The target is the thiol:disulfide interchange protein DsbD N-terminal domain-containing protein from Flavobacteriia bacterium.

Target sequence: MRFNLVFFFLQCTSLLIAQNHVTWSFTYDNMNSNIVITGTIDEGWHLYSQKTPANAGPIPVTVNITKKNGLKLIGKCEEKLEPHEIFDVNFDSKVYLFEHSYLAYQKIKINNTNKIIGNVQYMVCNDTQCLPPIEVPFTLIIN

Starting minibinder sequence: MEEEFLKILEELAKILTLEEFAEVSAEMVKELKEKGVSSKEIKKFLRKAYEIAQKYYPDEKAMASYLFQNLILGVDQ

Predicted structure:
């Protein structure tokens, strides 16, 4: 295997982080200038969509990009999958869940940097418990 | 009883840490269960206690959500 092929493969796989029943992957889509956030969610667990009302109780997925010179966020982080809407009798509220997969895009403009630093904060729950919220850091090197 | 407990919680939130506030709330739930208060009403009490926590611990929203979601989920367990 040539060095360049191994480098590209390692770049993609080095961004795969599995914590608290979610395996996260982070990439930069240079063609569309999007940070792509993907999550594979273990069976029986779920995340909360950003659509969940702020006072409904559960903390939704939050993508944070470290601000710095040469990097500008364009608009909000956009969830690209349709969440499952349920009425949660425990919280007496509609909530919006992701099971199996999470996908979000954050559009950016890069002017004078080759590095993107951020994290995803999430809380994963099943039918009986929620785990403590966690921040999963990431660093993307733009080549 | 629930309303009296919420008035006490609002005063205690001024002096307790978030974790201490959640502990007191959990102790109140035990007493409500012992007095025969329904699970539905105990969950309603906990949702109101969570609103108080959001007011007094605004820099700890993720931890407040974690603590109170588990208290609410635990009512039926």
């Amino acid at each position: 295997m040539r060095f360049n092929l191994v480098f590209f493969f390692l770049q993609c796989t080095s961004l795969l982080i599995a914590q608290n029943h979610v395996t996260w992957s982070f990439t930069y889509d240079n063609m569309n200038s999007n940070i792509v956030i993907t999550g594979t969610i273990d069976e029986g667990w779920h995340l909360y969509s950003q659509k969940t009302p702020a006072n409904a109780g559960p903390i939704p997925v939050t993508v944070n990009i470290t601000k710095k010179n040469g990097l500008k966020l364009i608009g909000k982080c956009e969830e690209k999958l349709e969440p499952h809407e349920i009425f949660d009798v425990n919280f007496d509220s509609k909530v919006y869940l992701f099971e199996h997969s999470y996908l979000a895009y954050q559009k950016i403009k890069i002017n004078n940097t080759n590095k993107i630093i951020g994290n995803v904060q999430y809380m994963v729950c099943n039918d009986t418990q929620c785990l403590p919220p966690i921040e999963v850091p990431f660093t993307l090197i733009i080549n | 009883m629930e309303e009296e407990f919420l008035k006490i919680l609002e005063e205690l939130a001024k002096i307790l840490t978030l974790e201490e506030f959640a502990e007191v709330s959990a102790e109140m739930v035990k007493e409500l269960k012992e007095k025969g208060v329904s699970s539905k009403e105990i969950k309603k009490f906990l949702r109101k206690a969570y609103e108080i926590a959001q007011k007094y611990y605004p820099d700890e929203k993720a931890m407040a959500s974690y603590l109170f979601q588990n208290l609410i989920l635990g009512v039926d367990q």

All structures and binding outcomes described here are computational predictions, not measurements.

The first variant carries L73N in binder helix 4, where Leu73 rests against target Thr128 and Gln129. Predicted binding is weaker, and the starting design remains the current lead. The variant cannot be placed reliably on the target, so its contacts are unknown. One plausible reason is that a small polar amide covers this surface less well than leucine.

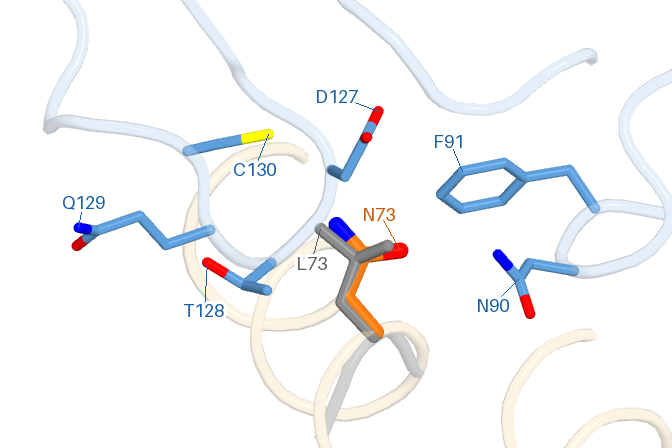
L73N, laid onto the starting pose near target Thr128 and Gln129, with the old side chain gray, the new one orange and target residues blue. Dashes in these pictures mark polar contacts in a single prediction; some don't hold up in repeat predictions, and the text doesn't count them.

K61F and S65N are tested together in helix 4. Binder Lys61 only grazes target Ile59, while Ser65 lies against Ile59 and hydrogen-bonds to the target backbone at Gly57 and Ile59. Predicted binding is essentially unchanged, and neither mutation is kept. Phe61 now contacts Ile59, and Asn65 retains both bonds and reaches target Pro58. Binder Gln69 takes over a bond to Gly57 from binder Tyr50 but leaves target Cys130, so gains and losses may cancel.

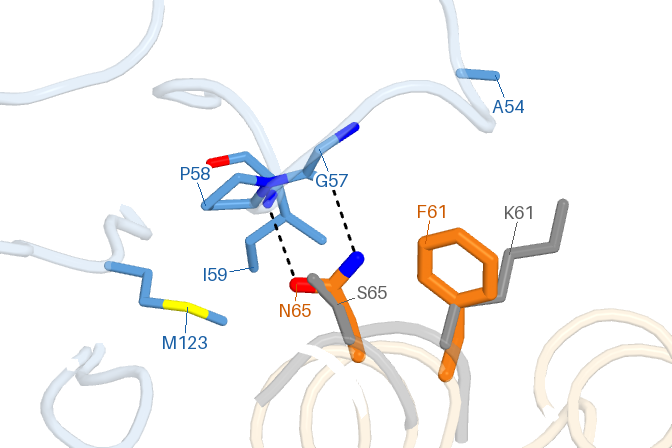
K61F and S65N beside target Gly57, Pro58 and Ile59.

Another variant pairs K43R with K61W. Binder Lys43, in helix 3, touches and hydrogen-bonds to target Asn90, whereas Lys61 has only its marginal contact with target Ile59. The pair weakens predicted binding and is dropped. No dependable model of the complex emerges, and the effects of the two larger side chains cannot be separated.

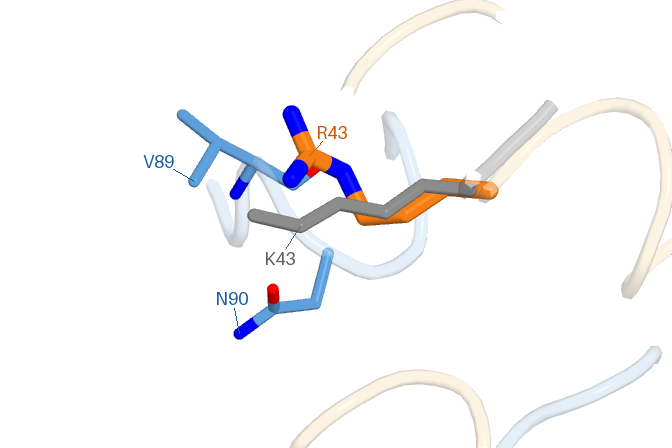
K43R near target Val89 and Asn90.

Q69M changes a helix 4 glutamine that sits against target Pro58, Phe91 and Cys130. Predicted binding is much stronger, and this variant becomes the current lead. Met69 keeps those partners and adds target Tyr48, Gly57 and Met123. This pocket is lined largely with rings and sulfur-containing side chains, so a flexible, nonpolar methionine probably fills it without the cost of burying a polar amide.

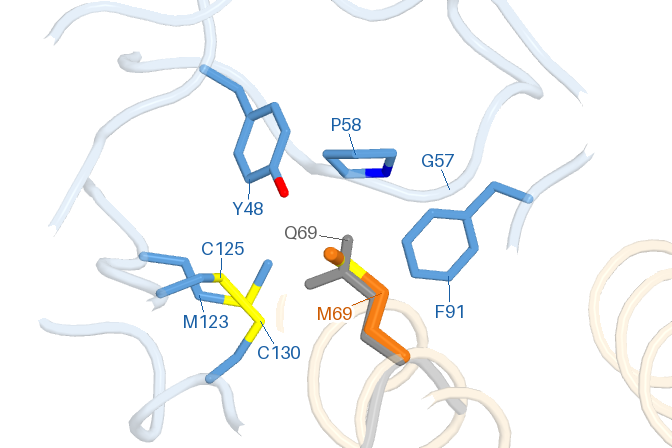
Q69M among target Tyr48, Pro58, Phe91, Met123 and Cys130.

One helical turn along, I72Q replaces an isoleucine that contacts target Asn90 and Phe91. The result is weaker predicted binding, so Ile72 stays. Gln72 keeps both neighbors and adds a hydrogen bond to the Asn90 backbone, while binder Met69 loses touch with target Gly57. The new bond apparently does not repay the loss of a hydrophobic side chain beside the phenylalanine ring.

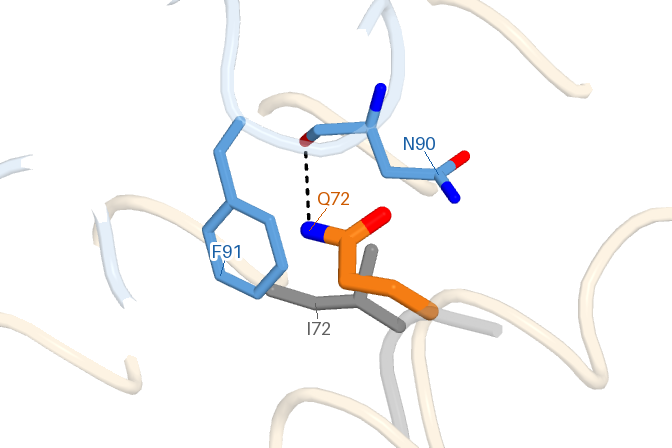
I72Q next to target Asn90 and Phe91.

K43E reverses the charge of the binder lysine that hydrogen-bonds to target Asn90. Predicted binding is much weaker, and the mutation is discarded. The binder's placement is too uncertain to assign contacts. Glutamate cannot donate a side-chain hydrogen bond as lysine does, and its charge may be unwelcome near a stretch of the target that includes Asp92.

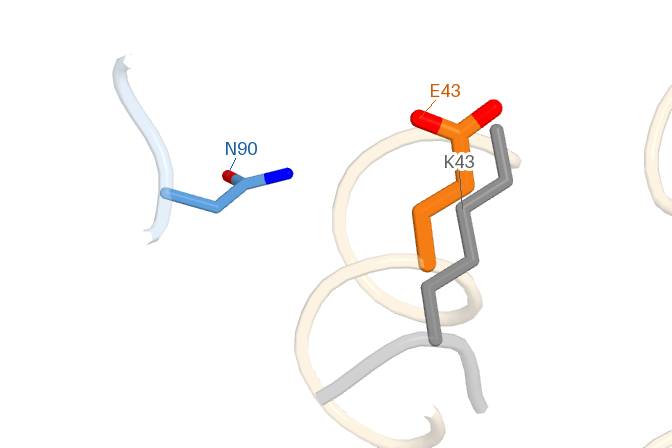
K43E beside target Asn90.

In helix 3, Q54R alters a glutamine that only brushes target Ala54. Predicted binding holds about level, and the current lead is retained. Arg54 forms a hydrogen bond to the Ala54 backbone, but a bond at the rim of an interface competes with water and likely adds little.

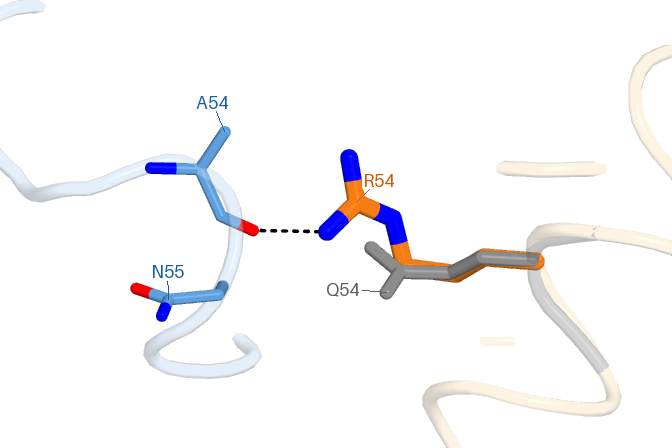
Q54R near target Ala54 and Asn55, with the earlier binder laid onto the new pose.

Y66R replaces the helix 4 tyrosine that lies along target Cys130, Leu131, Pro132 and Pro133. This variant is predicted to bind much more weakly and is set aside. Arg66 reaches the same residues, adds target Met123 and hydrogen-bonds to the Cys130 backbone. Elsewhere, binder Asn70 gains contact with target Gln129, and binder Arg47 loses target Asp92. Despite the extra contacts, a flexible charged chain probably matches this largely nonpolar surface less well than the tyrosine ring.

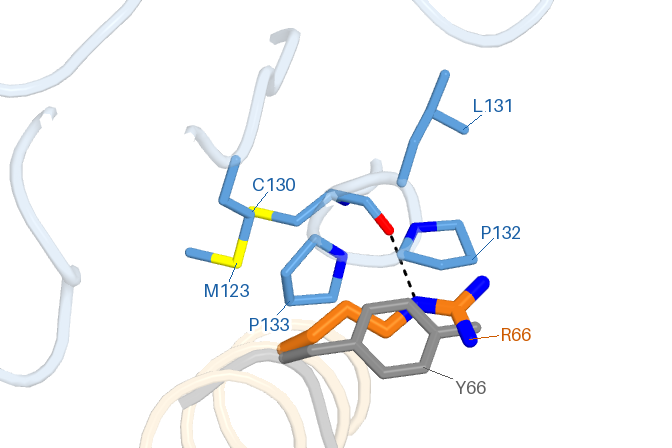
Y66R against target Met123 and Cys130 through Pro133.

Y50H and E51M change adjacent residues in helix 3. Binder Tyr50 touches target Gly57 and hydrogen-bonds to its backbone, while Glu51 has no consistent target partner. Together they give stronger predicted binding, and both join Q69M in the current lead. His50 stays against Gly57 without the hydrogen bond, Met51 reaches target Asn55, and binder Leu73 picks up target Asn90. The added packing may outweigh the lost bond, although neither mutation can be credited alone.

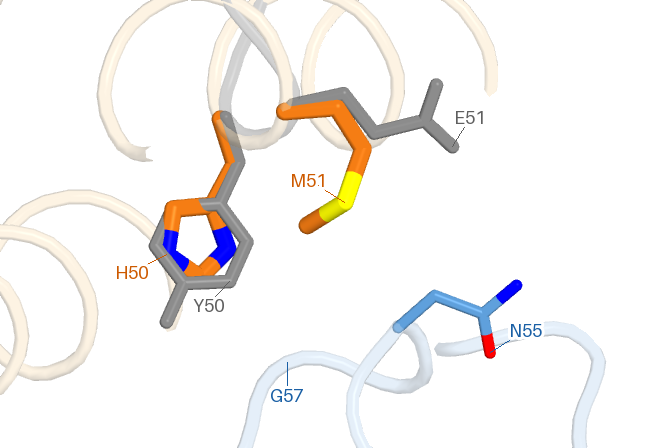
Y50H and E51M near target Asn55 and Gly57, with the earlier binder laid onto the new pose.

Y66W puts a larger aromatic group where binder Tyr66 covers target Cys130 through Pro133. Predicted binding weakens, and tyrosine is retained. Trp66 preserves those contacts, adds target Met123 and bonds to the Cys130 backbone, while binder Met63 comes against Pro133. The contacts do not explain the decline; the bulkier indole may simply fit less comfortably.

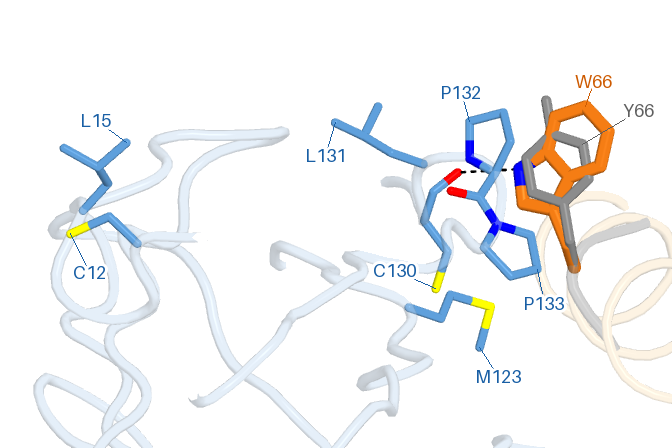
Y66W with target Met123, Cys130, Leu131, Pro132 and Pro133.

R47Q removes a positive charge from helix 3. In the current lead, Arg47 hydrogen-bonds to the backbone of target Asn90, lies against target Phe91 and Asp92, and forms a salt bridge with the aspartate. Binding is predicted to be weaker, so the mutation is not adopted. Gln47 touches Phe91 and bonds to its backbone but no longer engages Asn90 or Asp92, suggesting that arginine's reach and charge matter.

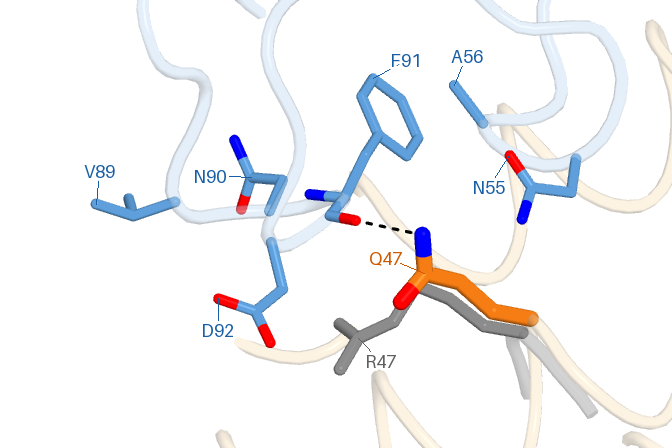
R47Q near target Asn90, Phe91 and Asp92.

I72Q is tried again, now with His50 and Met51 present in the binder and Ile72 still against target Asn90 and Phe91. Here predicted binding is much weaker, and isoleucine stays. Gln72 again keeps both contacts and bonds to the Asn90 backbone, but binder Met51, Met69 and Leu73 lose contact with target Asn55, Gly57 and Asn90, respectively. The larger penalty may reflect disruption of the packing that this lead had gained.

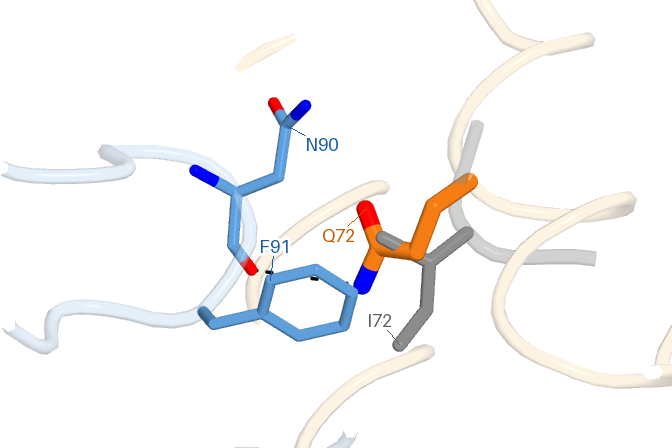
I72Q in the updated lead, beside target Asn90 and Phe91.

L67Y changes a helix 4 leucine that makes no persistent contact with the target. Predicted binding is stronger, and the mutation is carried into the current lead. Tyr67 has no steady target partner either. Binder Met63 gains contact with target Pro133 and binder Gln77 settles against target Thr128, while binder Leu73 leaves target Asn90. The benefit may be indirect, perhaps through the seating of helix 4, but the contacts do not establish a cause.

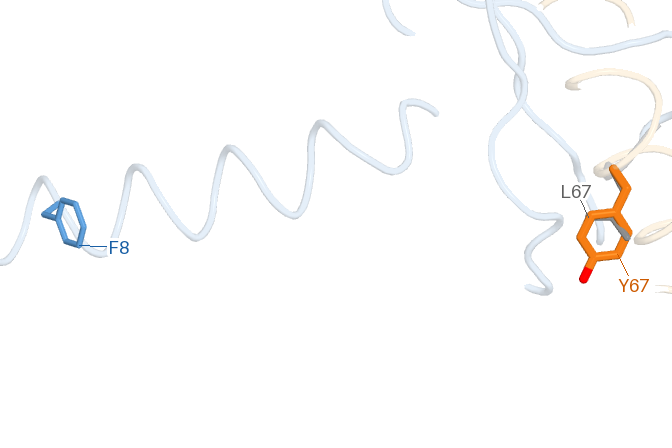
L67Y shown with target Phe8.

R47Y puts an aromatic ring in place of the binder arginine that bonds to the backbone of target Asn90 and touches Phe91 and Asp92. Much weaker predicted binding follows, and the current lead stands. Tyr47 gives up all of these partners and bonds to the backbone of target Asn55, while binder Leu73 loses contact with Phe91. The likely cost is a looser hold on the target's Asn90 to Asp92 segment.

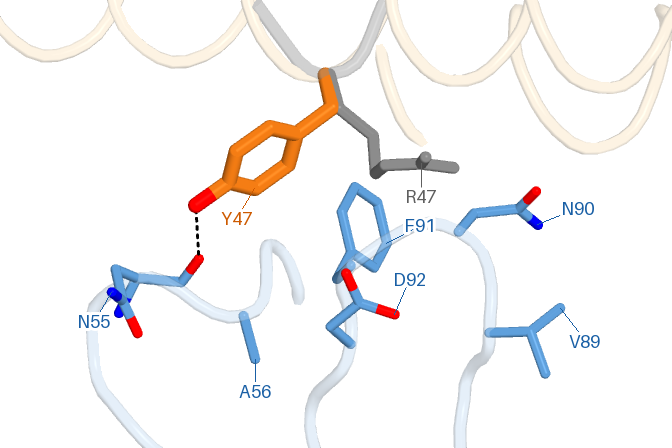
R47Y with target Asn55, Asn90, Phe91 and Asp92.

M63I and Y66M are combined in helix 4, where Met63 touches target Pro133 and Tyr66 spans target Cys130 through Pro133. Predicted binding is far weaker, and both are discarded. Ile63 scarcely reaches Pro133, and Met66 contacts target Met123, Pro132 and Pro133 but not Cys130 or Leu131. Binder Ser65 also loses its bond to the backbone of target Ile59. A cost from removing the tyrosine would agree with the other position 66 variants, though M63I may contribute.

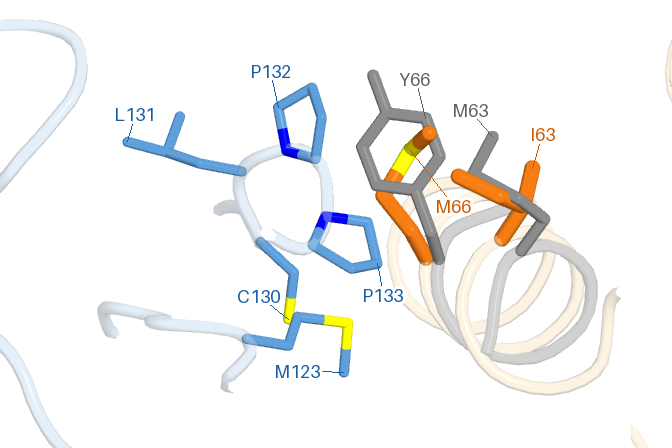
M63I and Y66M near target Met123 and Cys130 through Pro133.

K43Q and R47D alter the two basic helix 3 residues that hydrogen-bond to target Asn90, with Arg47 also touching target Phe91 and Asp92. The combination makes predicted binding much weaker and is not kept. The modelled complex is too uncertain to show new contacts. Removing two positive charges and placing a carboxylate near Asp92 is plausibly unfavorable, but each mutation's share is unknown.

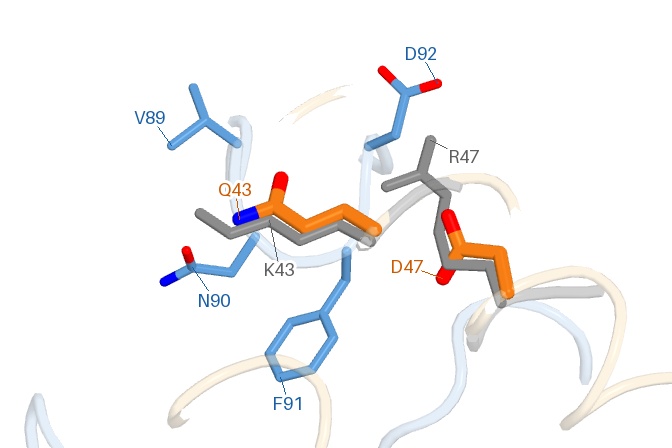
K43Q and R47D beside target Val89 through Asp92.

L73F enlarges the binder leucine that now contacts target Phe91, Thr128 and Gln129. There is no appreciable change in predicted binding, so Leu73 remains. Phe73 holds these contacts and adds target Asn90, while binder Gln77 no longer nestles against Thr128. Taken with L73N, this suggests that the position needs a hydrophobic side chain but gains little from extra bulk.

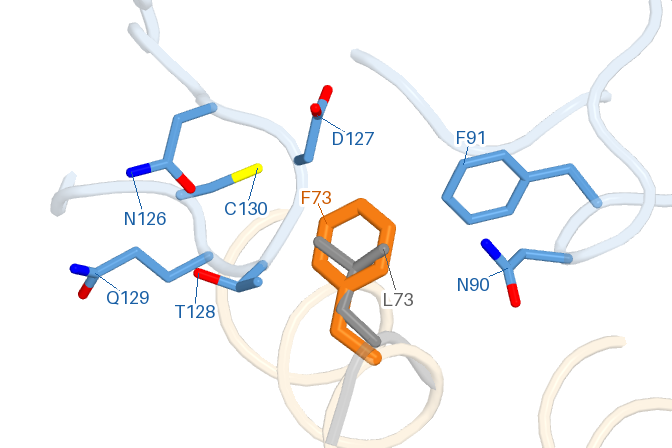
L73F among target Asn90, Phe91, Thr128 and Gln129.

R47I substitutes a branched nonpolar side chain for the binder arginine that spans target Asn90, Phe91 and Asp92. Predicted binding is weaker, and arginine is kept. Ile47 touches only Phe91, without the Asn90 backbone bond or the Asp92 contact. Hydrophobic contact alone appears unable to replace arginine's long, charged side chain.

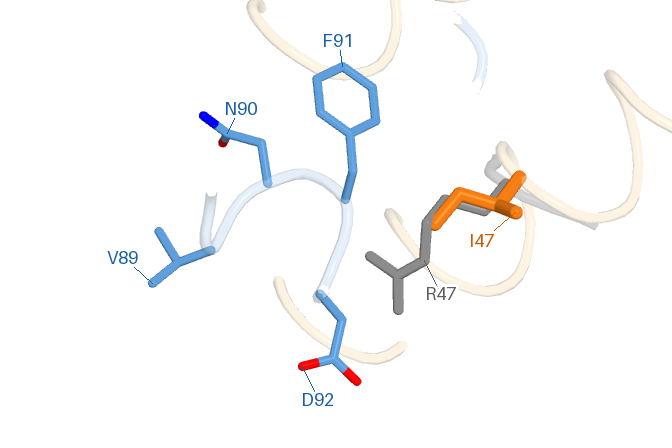
R47I near target Asn90, Phe91 and Asp92.

S65N is tested alone, replacing the binder serine that touches target Ile59 and hydrogen-bonds to the backbone at Gly57 and Ile59. Predicted binding becomes much weaker, and Ser65 is retained. Asn65 contacts both residues but bonds only to Gly57, from which binder His50 is now separated. The same mutation kept both bonds and was tolerated alongside K61F in the starting design. Asparagine's fit therefore seems to depend on its surroundings, though the role of Phe61 cannot be separated from the other sequence differences.

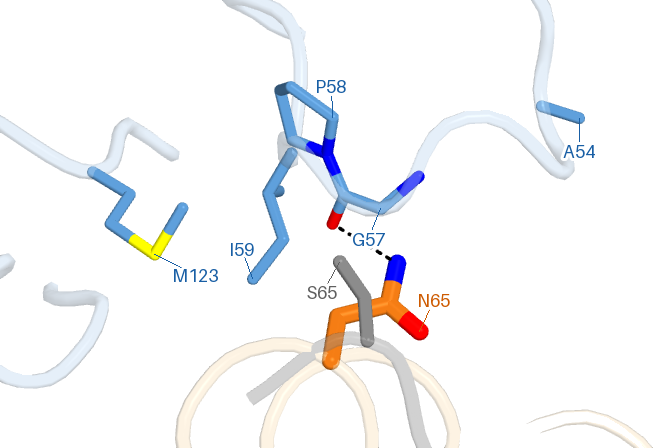
S65N beside target Gly57, Pro58 and Ile59.

The best design overall carries Y50H, E51M, L67Y and Q69M. Its predicted binding is much stronger than that of the starting design, and its interface is modelled with confidence.

Final sequence: MEEEFLKILEELAKILTLEEFAEVSAEMVKELKEKGVSSKEIKKFLRKAHMIAQKYYPDEKAMASYYFMNLILGVDQ

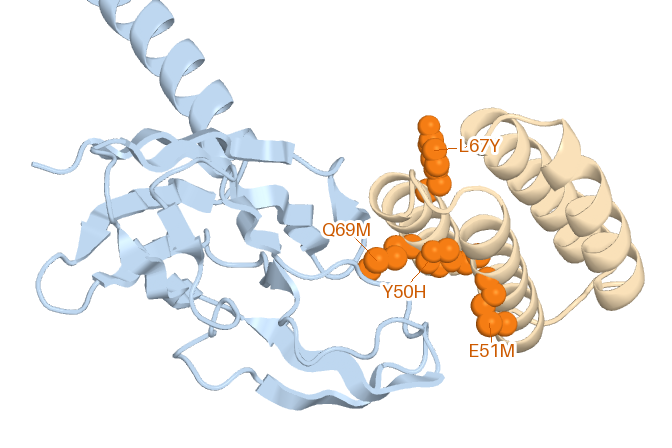
The final complex, with the target pale blue, the binder pale orange and the side chains changed by Y50H, E51M, L67Y and Q69M as orange spheres.

The predictions favor a binder whose helix 4 presents a nonpolar core flanked by hydrogen bonds to the target backbone. Methionine at position 69, the source of the largest gain, fills the pocket formed by target Tyr48, Pro58, Phe91, Met123 and Cys130. Around it, the preferred binder residues are tyrosine at 66 along target Cys130 through Pro133, isoleucine at 72, and leucine or phenylalanine at 73. A small serine at 65 bonds to the backbone of target Gly57 and Ile59. Binder Asn70 and Gln77 make further backbone bonds, though neither is varied here. Tyrosine at 67 is favored despite lacking a steady target contact.

On helix 3, the predictions favor the His50 and Met51 pair, along with long, positively charged Lys43 and Arg47 facing target Asn90 through Asp92. They disfavor acidic residues opposite that segment, every tested replacement of binder Arg47 or Tyr66, and polar amides at 69, 72 and 73, while asparagine at 65 is risky. Extra hydrogen bonds or contacts do not by themselves strengthen predicted binding, particularly when they come at the cost of a well-fitted hydrophobic side chain.